Side-chain requirements for a nanobody against a bacterial acylphosphatase

An exposed β-sheet offers a binder a difficult mixture of chemistries. On this face of a bacterial acylphosphatase, aliphatic and aromatic side chains lie among glutamates, lysines and arginines, so a partner must cover nonpolar surface without stranding charged groups away from water. Variants of a 123-residue nanobody were compared at this site, each made from the best design so far and judged against it. All structures were modeled, and every statement about binding is a prediction drawn from them rather than a measurement.

Target sequence: MKRAEIIVNGLVQGVGFRYYVLRHAQKLGLKGYVKNLFSGEVLTVVEGEEYKIEELFNLIKIGPPMSDVKNAFIKWFEPKNEFTKFEIRY

Starting nanobody sequence: EVQLVESGGGVVQPGRSLRLSCAASGFTFDILSDHWVRQAPGKGLEWIGNIYNNGPTNYNPSLKSLVTISRDDSTNTLYLQMNSLRAEDTAIYYCARLVWYESGGSSLLKFYWGKGTLVTVSS

Residues are numbered sequentially along each chain, not by an antibody convention. In the starting model, Asp30 of the binder's CDR1 formed a salt bridge with target Lys75, and its neighbor Leu32 lay against target Ile7 and Phe73. CDR2 supplied hydrogen bonds through Tyr52, Thr57 and Asn58, CDR3 packed through Trp100, Ser107 and Leu109, and framework residues Val37, Leu45 and Trp47 gathered around target Phe38.

The first trial, E102T in CDR3, was predicted to be tolerated, with no clear gain or loss. The glutamate had only grazed target Lys75, and the threonine only grazed target Phe77. One marginal contact replaced another, and the starting design was retained.

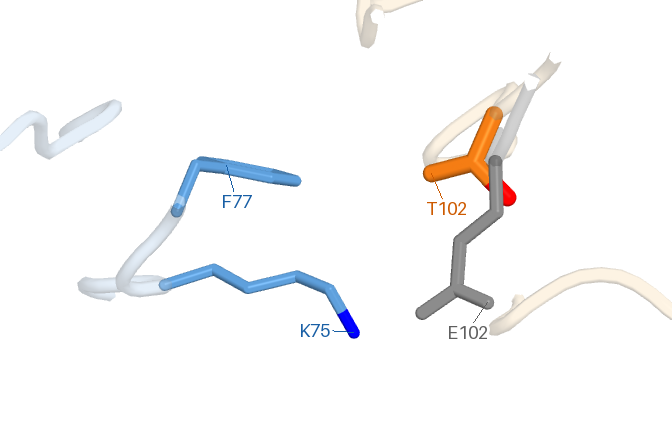
E102T, with the old side chain in gray, the new one in orange and target Lys75 and Phe77 in blue. Only one of the repeated predictions is pictured each time, with dashes for its possible hydrogen bonds; the description keeps to bonds found in a majority of the models.

K110P, also in CDR3, was predicted to stabilize the complex and was carried forward. Neither lysine nor proline made a lasting contact with the target, so the contacts did not explain the gain. Proline restricts backbone rotation and may have acted through the shape of the loop.

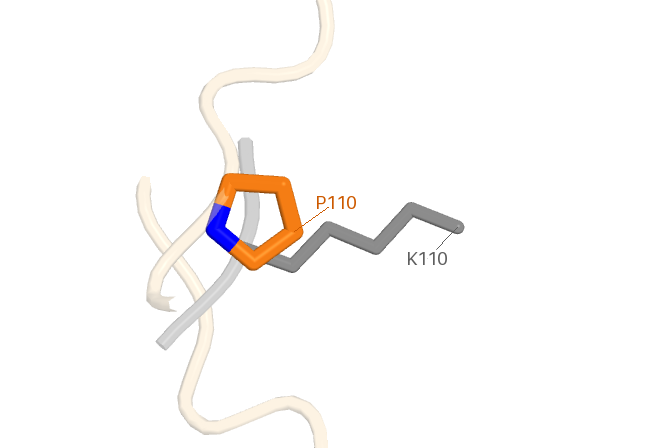
K110P, with no target residue near enough to be drawn.

E102L underperformed in silico and was set aside. In the proline-containing design, binder Glu102 rested against target Phe77, and leucine did the same. A more hydrophobic side chain thus brought no benefit beside this ring, although the unchanged contact left the reason for the loss unclear.

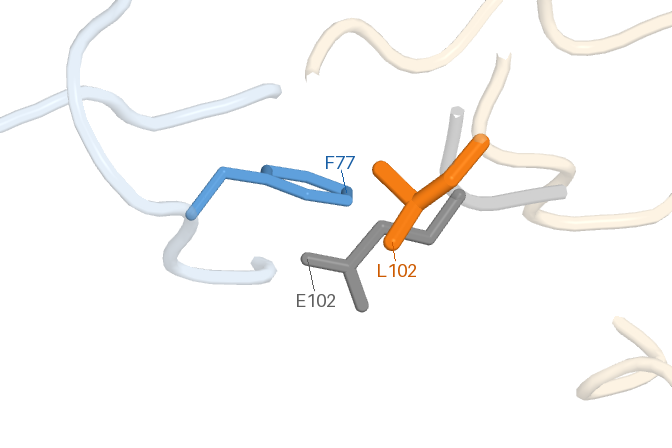
E102L beside target Phe77.

The CDR3 substitution W100Y was expected to reduce affinity sharply and was rejected. Tryptophan had spanned target Glu5, Lys75 and Phe77, whereas the tyrosine variant could not be placed reliably on the target. The broad indole can cover both an aromatic ring and the aliphatic stems of charged residues, which the smaller phenol may have been unable to do.

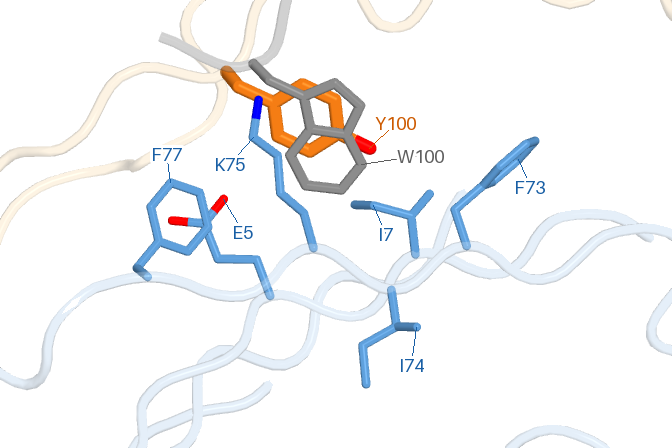
W100Y among target Glu5, Ile7, Phe73, Ile74, Lys75 and Phe77.

In CDR1, S33D was predicted to be severely damaging, so serine stayed. Binder Ser33 had been just within reach of target Glu41, and with aspartate no dependable binding arrangement emerged. Repulsion between neighboring carboxylates was a plausible cause, as was the cost of removing water from a new charge.

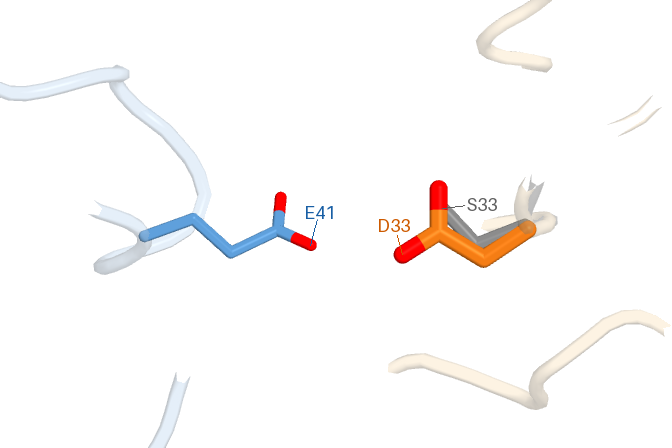
S33D near target Glu41, with the variant laid onto the earlier design's pose.

H35S, another CDR1 substitution, was predicted to weaken binding and was not kept. Histidine had lightly touched target Ser39 and Glu41, while serine had no consistent partner. The nearby hydrogen bonds also shifted: binder Asn50 gained one to target Glu41, and binder Tyr52 replaced Asn58 as the partner of target Asn9. The histidine may have helped to organize this polar region despite its scant direct contact.

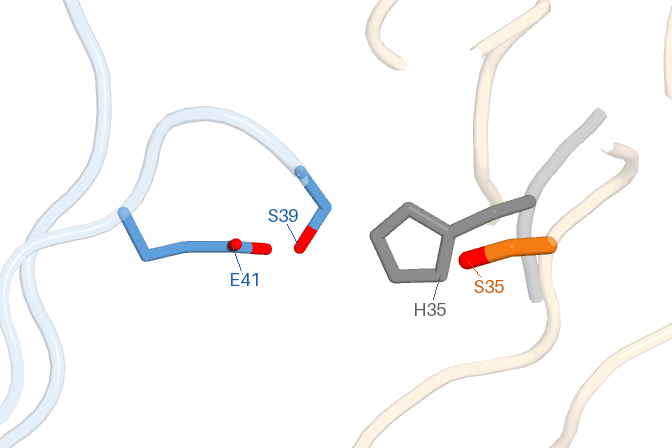
H35S with target Ser39 and Glu41.

L98E, near the base of CDR3, was expected to enhance affinity and joined K110P in the best design so far. Leucine had brushed target Leu37 and Glu41, and the new glutamate sat close to the like charge of that same Glu41, which would ordinarily be unfavorable. Elsewhere, binder Phe111 came to lie against target Phe38, while framework Leu45 and Trp47 lost contact with it. The benefit may have come from this repacking, since the glutamate's own contact did not account for it.

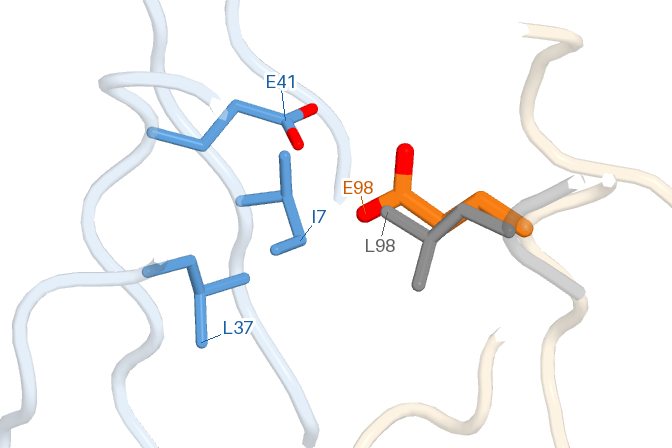
L98E with target Ile7, Leu37 and Glu41.

L108F in CDR3 was predicted to destabilize the complex greatly, and leucine was retained. Binder Leu108 had leaned on target Lys35, whose methylene chain offers a small nonpolar surface. The phenylalanine variant yielded no trustworthy model of the complex, suggesting that the loop, as it then stood, did not accommodate the ring.

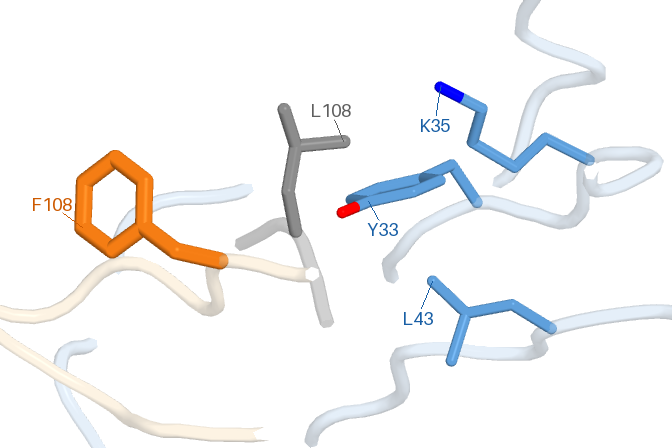
L108F near target Tyr33, Lys35 and Leu43.

At the same position, L108K underperformed by a wide margin in silico and was discarded. Leucine's packing against target Lys35 gave way to an uncertain placement of the whole binder. Bringing two lysines together could have added repulsion, although charge could not also explain the result with phenylalanine.

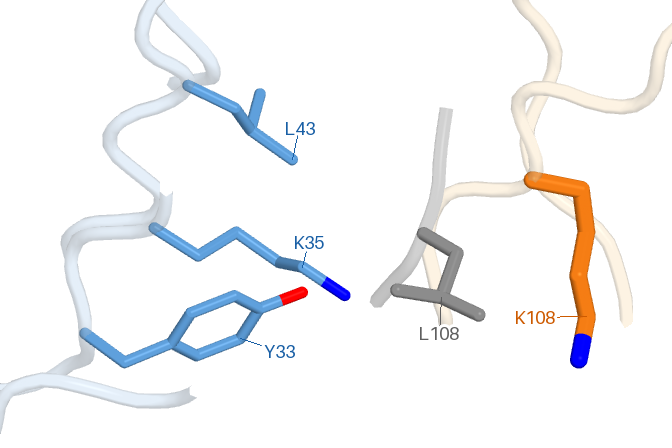
L108K near target Tyr33, Lys35 and Leu43.

The CDR2 substitution Y52N was predicted to weaken binding drastically, and tyrosine remained. Its ring had covered target Asn9, Asn71 and Phe73, and it had formed a hydrogen bond with target Glu41. The variant had no reliable bound structure. Asparagine can form hydrogen bonds, but it probably lacked the reach and flat surface needed to fill both roles.

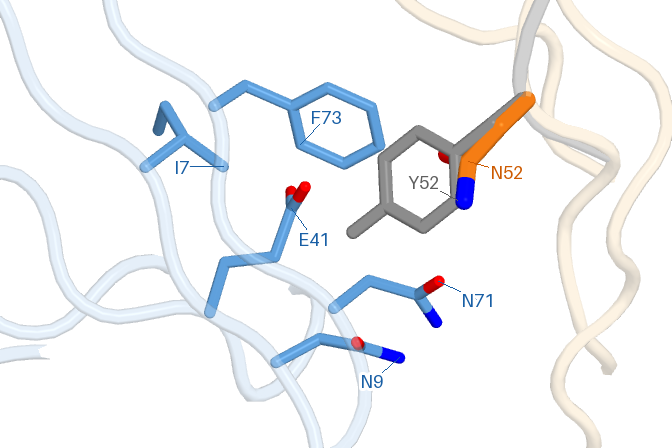
Y52N laid onto the earlier design's pose, with target Ile7, Asn9, Glu41, Asn71 and Phe73.

E102G was predicted to be highly damaging and was dropped. Glycine removed the side chain that had rested on target Phe77, and the binder's position became uncertain. Lost packing and greater freedom in the CDR3 backbone may both have contributed.

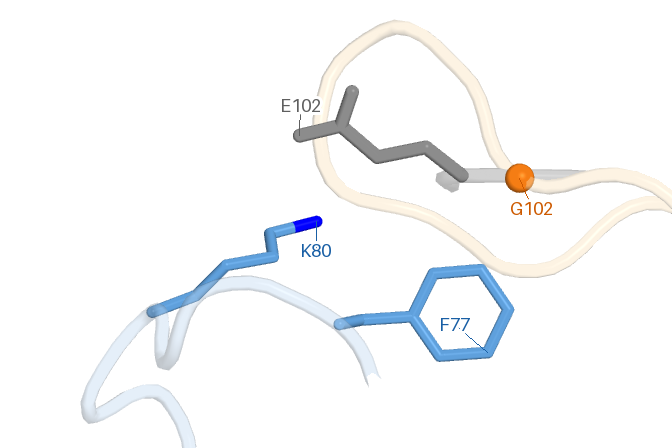
E102G with target Phe77 and Lys80.

The paired substitutions L32M+F111W were expected to reduce affinity substantially, and neither was adopted. Binder Leu32 had packed against target Ile7 and Phe73, and binder Phe111 against target Phe38, but no credible arrangement was found for the variant. Both changes preserved nonpolar character, which pointed to shape as the difficulty, but the loss could not be assigned to either one.

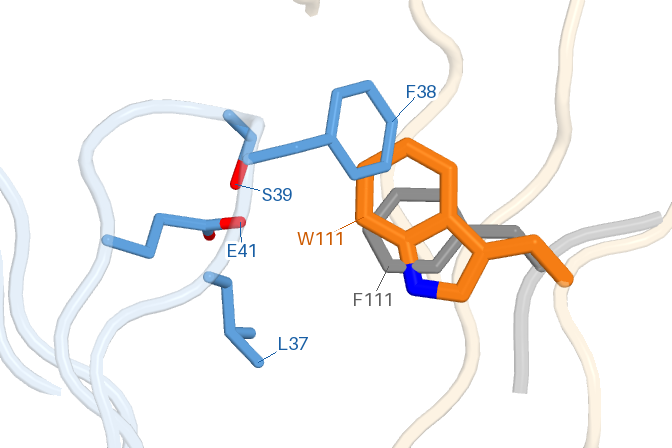
F111W laid onto the earlier design's pose, with target Leu37, Phe38, Ser39 and Glu41.

With L108V, the complex was predicted to be strongly destabilized, and leucine again stayed. Valine is shorter and branches closer to the backbone, so it may not have reproduced the contact with target Lys35; the model was too uncertain to tell. Aromatic, charged and smaller replacements had all fared poorly, suggesting a close fit for leucine in this version of the loop.

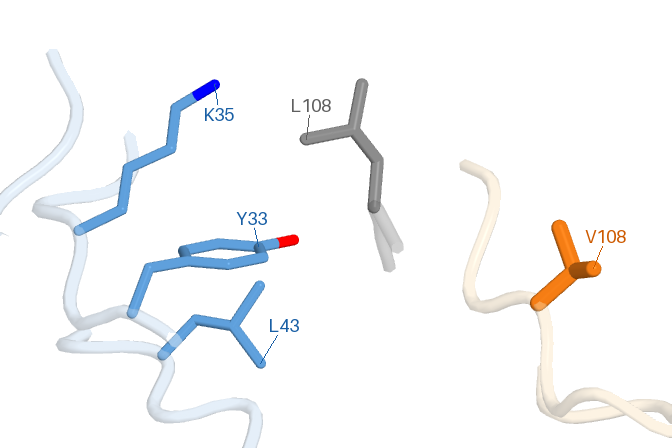
L108V laid onto the earlier design's pose, with target Tyr33, Lys35 and Leu43.

E102Y markedly underperformed the best design so far in silico and was rejected. Although tyrosine could in principle stack on target Phe77, where glutamate had packed, the variant did not settle convincingly on the target. Across the backgrounds tested, position 102 appeared to prefer a polar side chain of modest size.

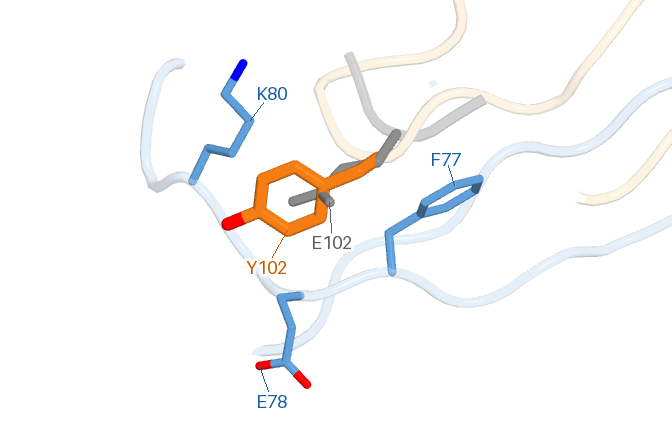
E102Y with target Phe77, Glu78 and Lys80.

E98D was predicted to weaken binding severely, so glutamate was kept. Aspartate preserved the charge that had lain near target Glu41, yet gave no well-defined complex. Because leucine had also supported a bound model, length may have mattered more than charge, with aspartate holding its carboxylate too close to the backbone.

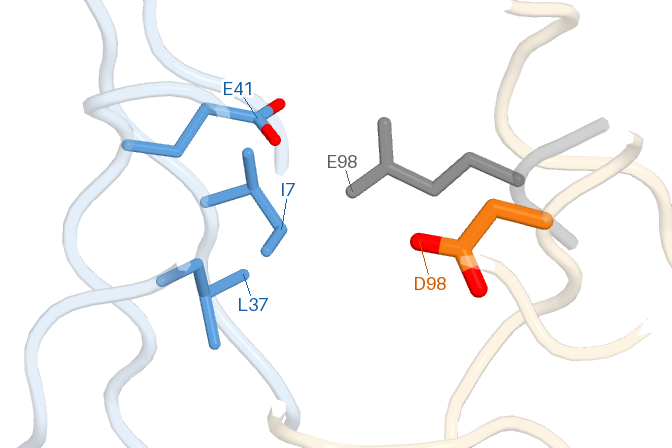
E98D with target Ile7, Leu37 and Glu41.

Y101R in CDR3 was predicted to be advantageous and was carried forward. Tyrosine had made only glancing contact with target Glu5 and Phe77, whereas arginine packed against Glu5 and was joined to it by a backbone hydrogen bond. A positive residue suits this acidic neighbor, although the backbone's involvement suggested that the seating of the loop also mattered.

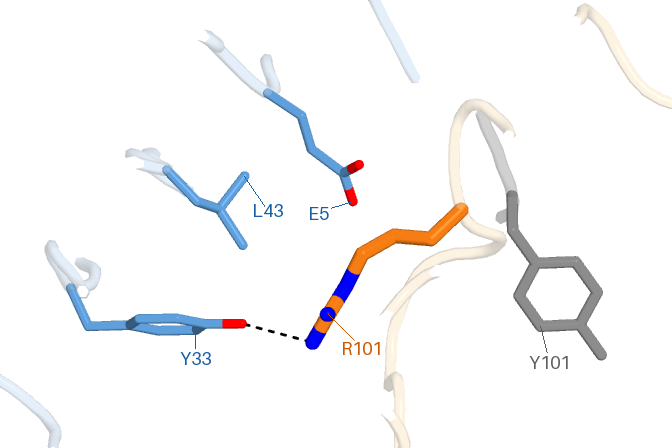
Y101R with target Glu5, Tyr33 and Leu43.

L108F+P110K was predicted to strengthen binding, and both substitutions were accepted. In the Arg101 design, binder Leu108 no longer had a stable target contact. Phenylalanine, by contrast, nestled among target Arg3, Glu5, Phe77 and Lys80 and made a backbone hydrogen bond with Glu5. Binder Gly105 and Ser106 gained backbone hydrogen bonds to target Lys80 and Arg3, respectively, and binder Ser107 gained a hydrogen bond to target Glu5, while binder Trp100 lost a contact with target Ile74. Position 110 had no steady partner before or after. Since L108F alone had been predicted to be very damaging, its value apparently depended on the surrounding loop, but the roles of Arg101, Phe108 and the restored Lys110 were not separated.

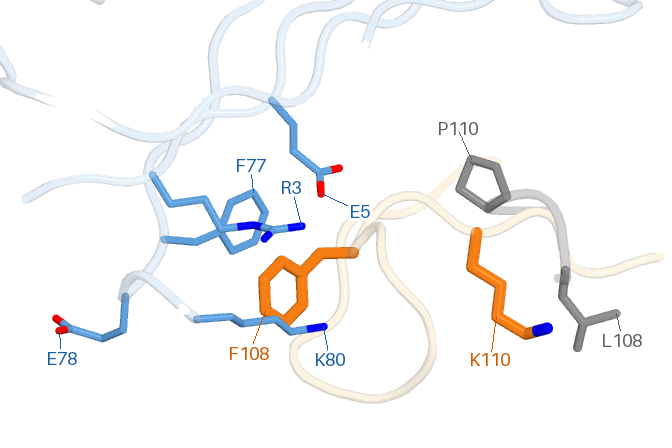
L108F+P110K with target Arg3, Glu5, Phe77, Glu78 and Lys80, with the old binder laid onto the new pose.

This variant was the best overall. It differed from the starting design by L98E+Y101R+L108F, far outperformed it in silico and had a confidently predicted interface.

Final nanobody sequence: EVQLVESGGGVVQPGRSLRLSCAASGFTFDILSDHWVRQAPGKGLEWIGNIYNNGPTNYNPSLKSLVTISRDDSTNTLYLQMNSLRAEDTAIYYCAREVWRESGGSSFLKFYWGKGTLVTVSS

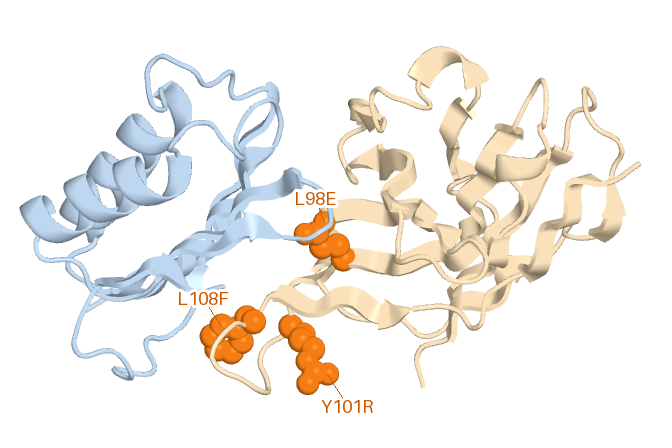
The final complex, with the target in pale blue, the binder in pale orange and side chains that differ from the start as orange spheres.

Taken together, the predictions favored large aromatic side chains on the sheet: binder Tyr52 over target Asn9, Asn71 and Phe73, with a hydrogen bond to Glu41, and binder Trp100 over target Lys75 and Phe77. In the final model, the binder's aliphatic Leu32 and Leu109 covered the patch around target Ile7, while its Val37, Trp47, Phe111 and Trp113 enclosed target Phe38. Polar contacts bordered this packing, with binder Asp30 paired to target Lys75 and binder Asn58 bonded to target Asn9 and Lys70. CDR3 fared best with glutamate at 98, arginine at 101, a modest polar residue at 102 and, in the company of Arg101 and Lys110, phenylalanine at 108. Residues 105 to 109 of that loop then formed hydrogen bonds, many through the backbone, with target Arg3, Glu5, Lys80 and Arg89.

The predictions disfavored the smaller side chains tried at binder positions 35, 52 and 100, aspartate at 33 or 98, glycine or a bulky hydrophobic residue at 102, and the combination L32M+F111W. Lysine and valine at 108 were also disfavored, though only the earlier loop was tested, and the choice at that position was best judged together with the rest of CDR3.